# Nanobody design against a DUF3717 protein

The target is a DUF3717 domain-containing protein from Burkholderiaceae, possibly just one domain of it. Its site combines a helical surface with an adjoining loop.

Target sequence: MPSDTYSISELEIAINYWRERFPSRGDELALCPEASALATLYASMIVHAQQTFSFQEQNGRVRAALDAAYEVLQR

Starting nanobody: QVQLVESGGGLVQPGRSLRLSCAASGYTLSGGFIAWYRQAPGKQRELVASISPDGDTAYADSVKGRFTISRDNGKNTVYLQMNSLKPEDTAVYYCNVLLRDYWGQGTQVTVSS

Predicted complex (target, then binder):
């Protein structure tokens, strides 16, 4: 049963899942919307030295991106 | 491998300002998740500021209110405006794509009387 608490490592795994599924083209550095939403949370965690976050406290874009990634990865 | 080139560093007195630039050739920065890092002698590299493709920014507490990250898509450049500089800001500054483990040469910022 997945818990409500995610680690920063689990967030990195989810970001990389989205980067692999929708890789940037060779002449662009673009992230897909899912990777971008998760990366925004990640940057905030890094600058504030956070190690975990609550799934239920996140906005719908973050929650949907995590759910879709971990439906495939089976957390 | 995309090369990001930092510029705009220098020697300045405390309380002064500098603007750093981050540019790429052959690649579009507009969709990138770009961050500025710094590394002082004997310390680990730390994230200082980041800007998402949508324009969301994040700052380390030590620079919040003094530094501003911005993107100019017309010039394909990301900037770090550094105001009210302190000796503690002395470091080599790097720009990079967030979570990428490949680094340029950086640009030296020295804040000293």
């Amino acid at each position: 049963m997945p818990s409500d608490t995610y680690s920063i490592s689990e967030l990195e795994i989810a970001i990389n899942y989205w980067r692999e599924r929708f890789p940037s083209r060779g002449d662009e550095l673009a992230l897909c919307p899912e990777a971008s939403a998760l990366a925004t949370l990640y940057a905030s965690m890094i600058v504030h030295a956070q190690q975990t976050f609550s799934f239920q406290e996140q906005n719908g874009r973050v929650r949907a991106a995590l759910d879709a990634a971990y439906e495939v990865l089976q957390r | 491998q995309v090369q990001l080139v930092e510029s705009g560093g220098g020697l300045v007195q405390p309380g002064r300002s500098l603007r750093l630039s981050c540019a790429a050739s052959g690649y579009t920065l507009s969709g990138g998740f770009i961050a500025w890092y710094r590394q002082a002698p004997g310390k680990q590299r730390e994230l200082v500021a980041s800007i998402s493709p949508d324009g969301d920014t994040a700052y380390a507490d030590s620079v919040k209110g003094r530094f501003t990250i911005s993107r100019d898509n017309g010039k394909n450049t990301v900037y770090l405006q550094m105001n009210s500089l302190k000796p503690e800001d002395t470091a080599v500054y790097y720009c990079n794509v967030l979570l990428r483990d490949y680094w340029g040469q950086g640009t030296q910022v020295t804040v000293s009387s």

Residues are numbered sequentially along each chain, without an antibody numbering scheme. All structures and outcomes here are computed, with no affinity measured. Each candidate adds mutations to the reference, the best binder so far, and is compared with it.

## 1. What does L29E/F33Y/L98V do?

The model rates this candidate much less likely to bind. In the reference, binder F33 (CDR1) rests against target L31, A39, T40 and A43, and binder L98 (CDR3) against A39 and Y42, while binder L29 grazes target L29. No reliable pose emerges, so the loss cannot be assigned to the added charge, added hydroxyl or shorter side chain.

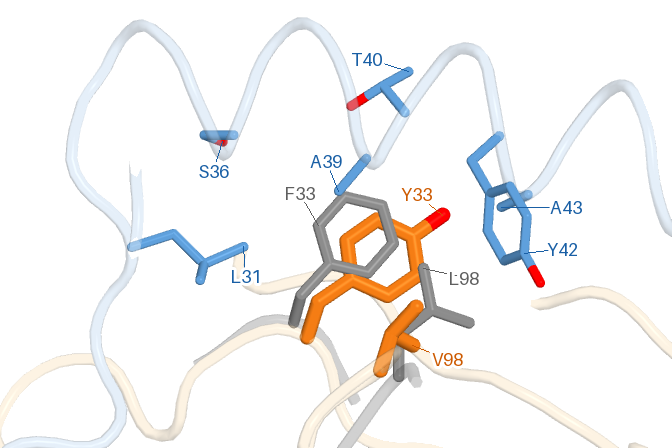
F33Y/L98V near target L31, A39, T40 and Y42, with old side chains gray, new ones orange and target residues blue. Here and below, any dashes link polar atoms that lie close in one sampled model; only those that persist from model to model count as bonds in the text.

## 2. How does G26L/Y27W/L99I fare?

Predicted binding becomes less likely. Binder G26 and Y27 in CDR1 originally adjoin target D27, and binder L99 in CDR3 meets target I15 and Y42. Extra CDR1 bulk might crowd the target loop, but the candidate has no dependable pose to check.

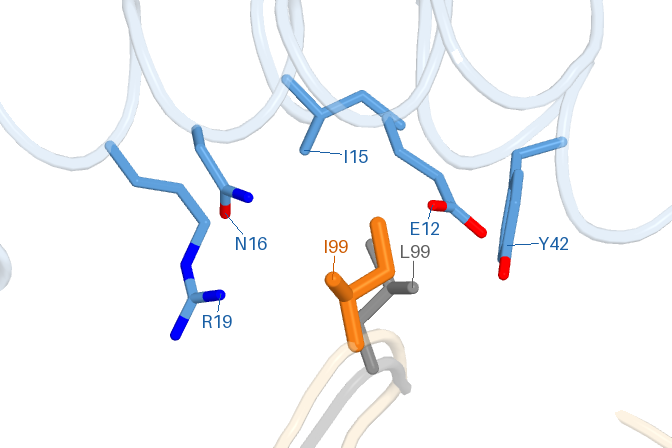
L99I beside target I15, R19 and Y42.

## 3. What follows from L29R/S52Y/Y59F?

The modelled chance of binding falls sharply. Binder L29 and CDR2 residues S52 and Y59 only brush target L29, T40 and V47, respectively. Tyrosine may be too large at binder position 52, though the model cannot place this candidate with confidence.

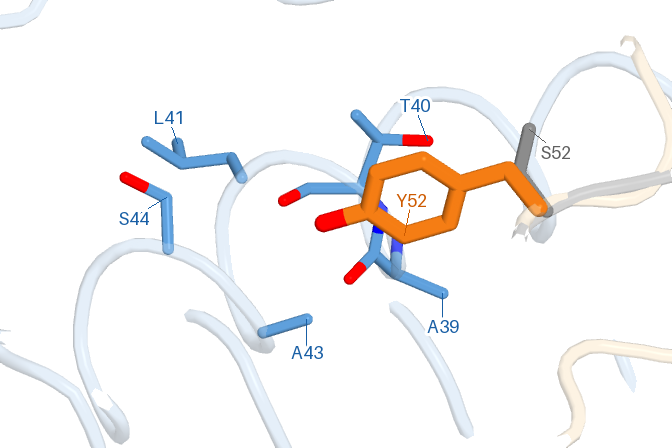
S52Y, overlaid on the reference pose, near target T40 and A43.

## 4. What is the effect of G31A/L98E?

Binding is far less likely, by the model, and the pose is uncertain. Binder G31 in CDR1 originally makes a backbone hydrogen bond with target L31. Alanine may restrict that backbone, while glutamate at binder position 98 would bring a charge against the largely nonpolar target A39 and Y42.

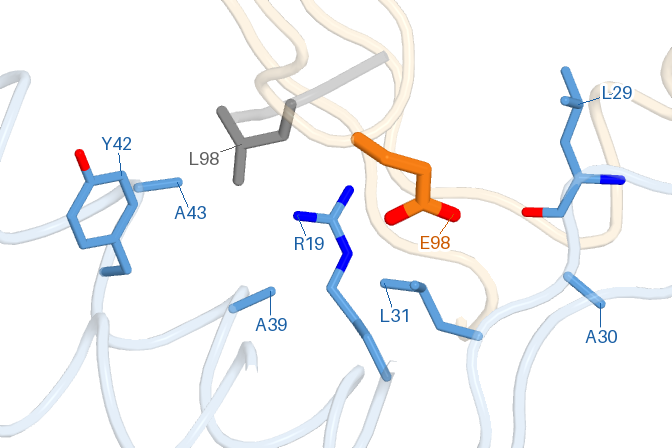
L98E, overlaid on the reference pose, near target A39 and Y42.

## 5. Where does G32A/A58V lead?

This candidate is more likely to bind, by the model, and becomes the reference. In CDR1, binder A32 nestles against target L29, which glycine only skims. In CDR2, binder V58 turns a faint touch on target V47 into packing against A43 and V47. Binder L47, in the framework, also gains target A43 as binder F33 loses it. Both mutations plausibly fill small hydrophobic gaps.

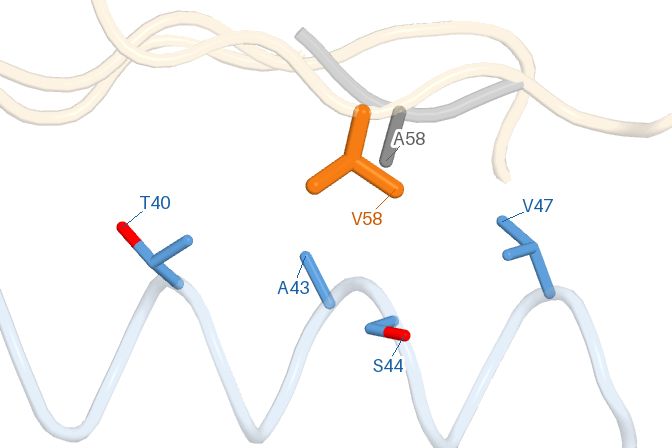
A58V beside target A43, S44 and V47.

## 6. What happens with S50F/D56N?

The prediction is that binding becomes much less likely. In CDR2, binder S50 and D56 lightly touch target A43 and T40, respectively. A phenyl ring may not fit so near the helix, but no trustworthy pose confirms this.

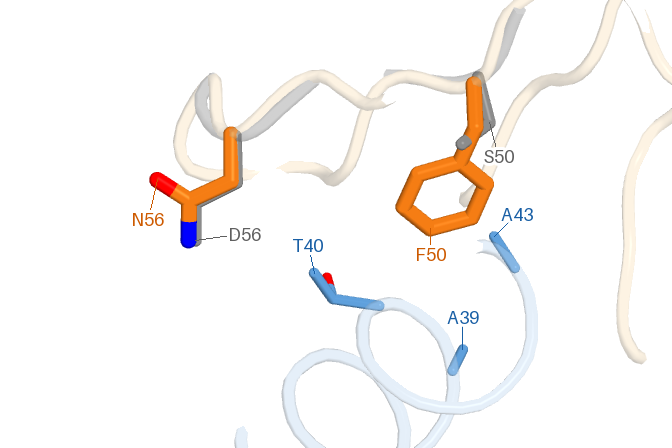
S50F/D56N, overlaid on the reference pose, near target T40 and A43.

## 7. How does S50D/L98Q compare?

It is far less likely to bind, by the model, and lacks a settled pose. Binder S50 faces target A43, and binder L98 covers target A39 and Y42. Burying a charge and an amide against this surface probably costs more in lost hydration than it returns.

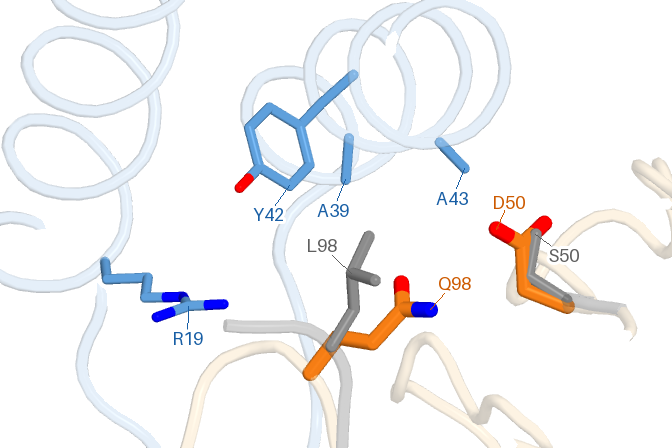
S50D/L98Q, overlaid on the reference pose, near target A39, Y42 and A43.

## 8. What does P53G/D56G change?

The predicted likelihood of binding stays about level, so the reference stands. Binder position 53 loosens its contact with target S36, and position 56 loses its slight touch on target T40. These CDR2 side chains appear dispensable.

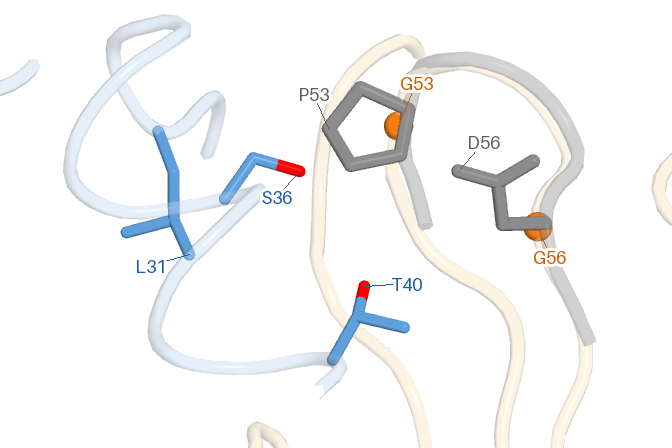
P53G/D56G near target S36 and T40.

## 9. What comes of L98F/D101N?

The model judges binding more likely, and both mutations carry forward. Binder F98 keeps leucine's contacts with target A39 and Y42 and extends to A43 and I46. Binder N101 in CDR3, like the aspartate, makes no lasting contact. Elsewhere, binder D61 gains a hydrogen bond to target H48, and binder L99 loses target E12. The ring's broader hydrophobic coverage is a plausible cause, although removing a charge may also contribute.

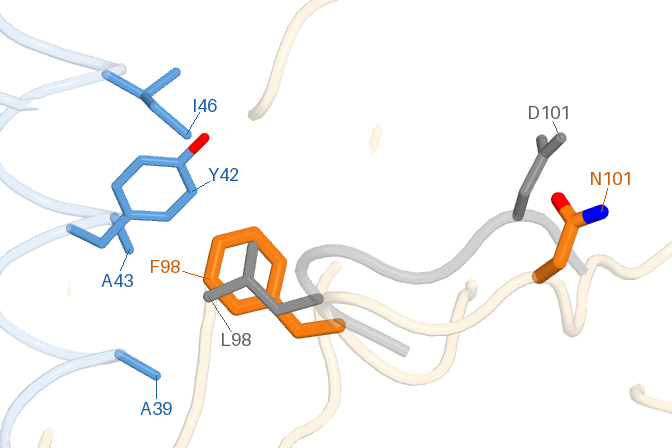
L98F/D101N with target A39, Y42, A43 and I46.

## 10. How does the model rate T28V/F33N?

It rates the candidate less likely to bind. In CDR1, binder V28 retains the backbone hydrogen bond to target D27. Binder N33 forms hydrogen bonds with target S36 and T40 but gives up phenylalanine's packing against L31, A39 and T40. Binder G31 loses its bond to target L31, while binder L99 gains target A39. The new polar contacts seem a poor exchange for nonpolar coverage.

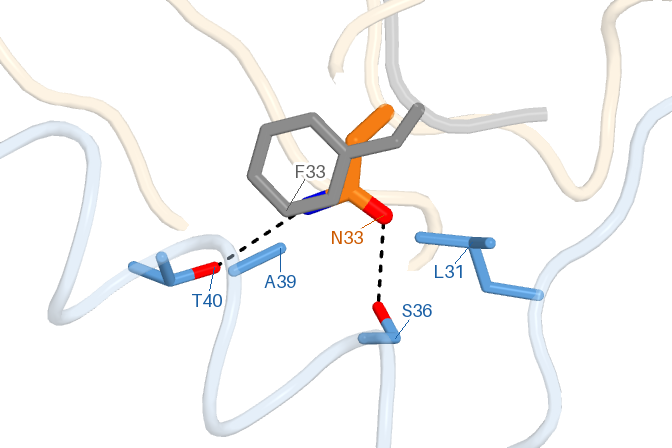
F33N among target L31, S36, A39 and T40.

## 11. What does T28K/I34M/P53G bring?

Binding is predicted to be more likely, making this the reference. Binder K28 keeps the backbone bond to target D27 and now also lies against that residue. Binder M34 in CDR1 has no steady target contact, position 53 still grazes target S36, and binder G31 loses its bond to target L31. Lysine may suit the acidic loop, but these contacts do not clearly explain the gain.

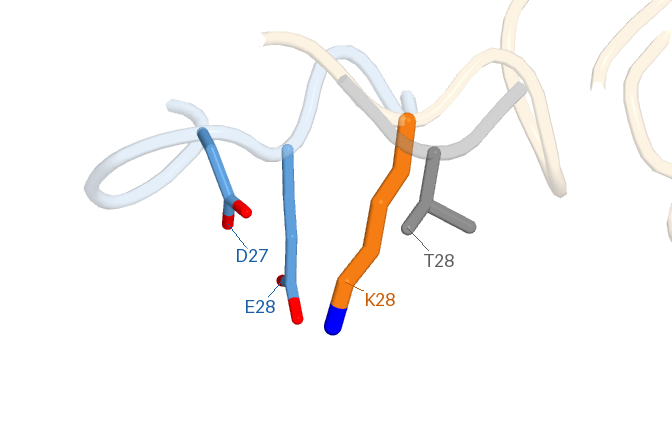
T28K beside target D27 and E28.

## 12. How does K28N/F33I/Y102Q perform?

By the model, it is about as likely to bind, and it is not kept. Binder N28 adds hydrogen bonds to target E28 and the L29 backbone, and binder G31 regains its bond. Binder I33 retains target L31, S36 and A39 but loses T40, while binder Q102 in CDR3 lets go of target L29. Gains and losses may cancel, with isoleucine preserving most of the nonpolar coverage.

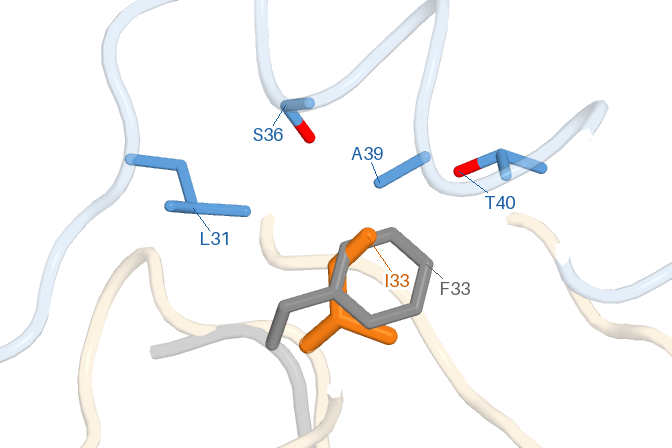
F33I among target L31, S36, A39 and T40.

## 13. What results from G26A/Y27Q/L99I?

The modelled prospect of binding hardly moves, and the reference remains. Binder A26 still skims target D27, while binder Q27 keeps target L29 but loses D27. Binder I99 retains target I15, R19 and Y42 and adds A39, and binder R100 reaches target L29. L99I's tolerance here suggests that the bulky CDR1 mutations are the trouble in candidate 2.

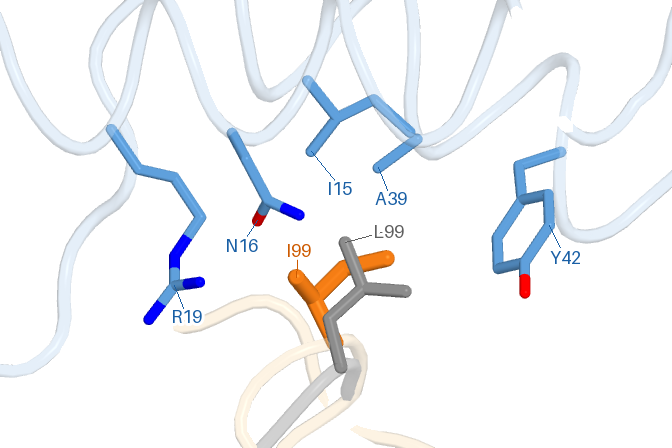
L99I near target I15, R19, A39 and Y42.

## 14. What happens with K28T/D54G?

Predicted binding is essentially unchanged, and neither mutation stays. Binder T28 preserves the backbone bond to target D27 and leans against E28. Binder G54 in CDR2 gives up aspartate's salt bridge with target R61. Neither that bridge nor the lysine looks essential, which cautions against crediting T28K alone for candidate 11.

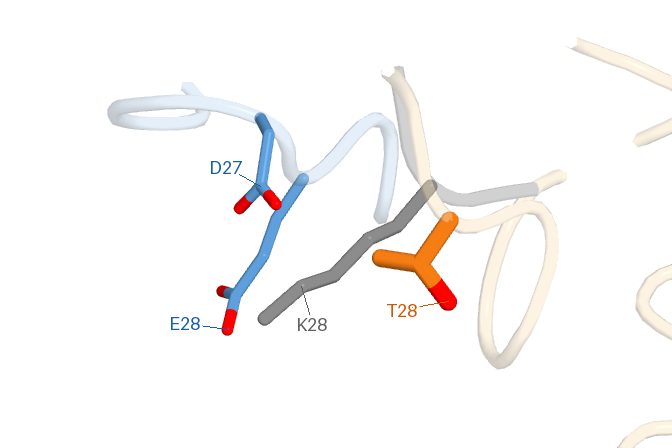
K28T beside target D27 and E28.

## 15. What is the effect of L99I/Y102S?

The model finds binding no more or less likely, leaving the reference in place. Binder I99 meets target I15, R19 and Y42 just as leucine does, while binder S102 loses tyrosine's contact with target L29. That contact again seems optional.

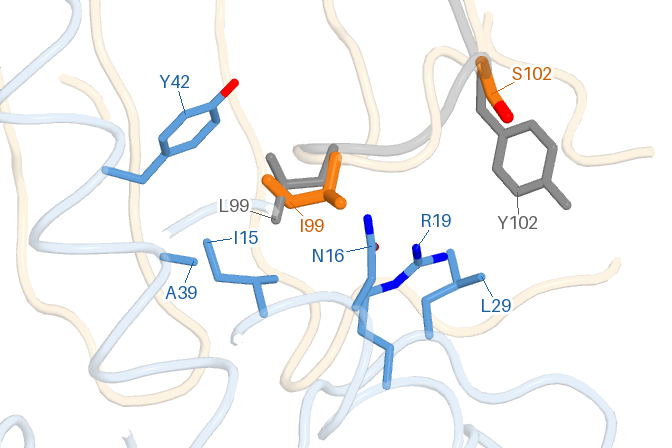
L99I/Y102S with target I15, R19, L29 and Y42.

## 16. Where does Y27N/L99D lead?

The candidate is about equally likely to bind, by the model, and is set aside. Binder N27 hydrogen-bonds to the target D27 backbone, and binder K28 and G31 gain backbone bonds to the same loop. Binder D99 trades target I15 and Y42 for a salt bridge with R19. Binder F98 shifts from target A43 and I46 to I15, and binder F33 loses target S36. The polar gains may offset the lost packing.

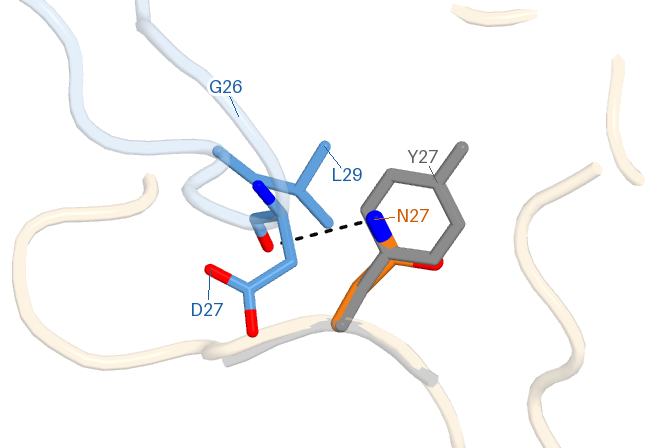
Y27N near target G26, D27 and L29.

## 17. How does F33W/S52G/Y59Q fare?

Its predicted chance of binding drops steeply, so the reference holds. Binder W33 keeps target L31, A39 and T40 but loses S36. Binder G52 loses serine's light contacts with target S36 and T40, while binder Q59 still brushes target V47. Binder V58 loses target S44, and binder G31 regains its bond. These modest shifts leave so large a drop unexplained.

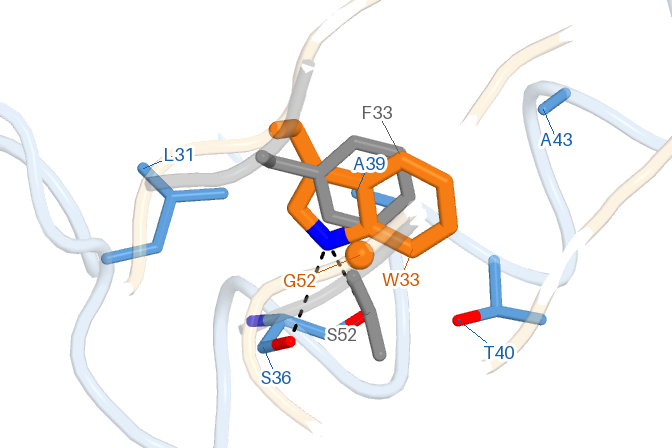
F33W/S52G near target L31, S36, A39 and T40.

## What does this target want from a binder?

The best design is candidate 11, carrying T28K/G32A/I34M/P53G/A58V/L98F/D101N. It has a confidently modelled interface and is predicted to be far more likely to bind than the start.

Final nanobody: QVQLVESGGGLVQPGRSLRLSCAASGYKLSGAFMAWYRQAPGKQRELVASISGDGDTVYADSVKGRFTISRDNGKNTVYLQMNSLKPEDTAVYYCNVFLRNYWGQGTQVTVSS

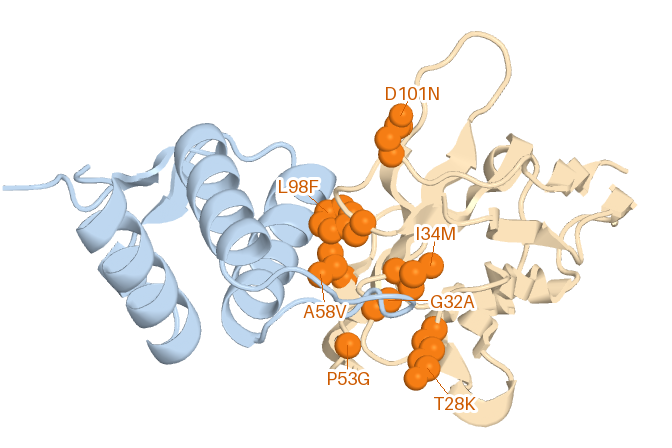
The final complex, with the target pale blue, the binder pale orange and side chains that differ from the start as orange spheres.

The predictions favor hydrophobic coverage of the target helix from A39 to V47, supplied by binder F33, L47, V58 and F98. Phenylalanine suits binder position 98, and either phenylalanine or isoleucine fits position 33. At the target loop, the favored design sets a small binder A32 against target L29 and bonds the backbone of binder position 28 to target D27, an interaction that several side chains support.

The edges appear more forgiving. Binder position 99 accepts leucine, isoleucine or an aspartate paired with target R19, and the side chains at binder positions 53, 54 and 102 seem optional.

The predictions disfavor candidates with smaller or polar residues at binder position 98, asparagine, tyrosine or tryptophan at 33, charges at 29 or 50, and added bulk at 26, 27, 50 or 52, although alanine at 26 is tolerated. Each of these comes with other mutations, so they are cautions about what to avoid rather than isolated effects.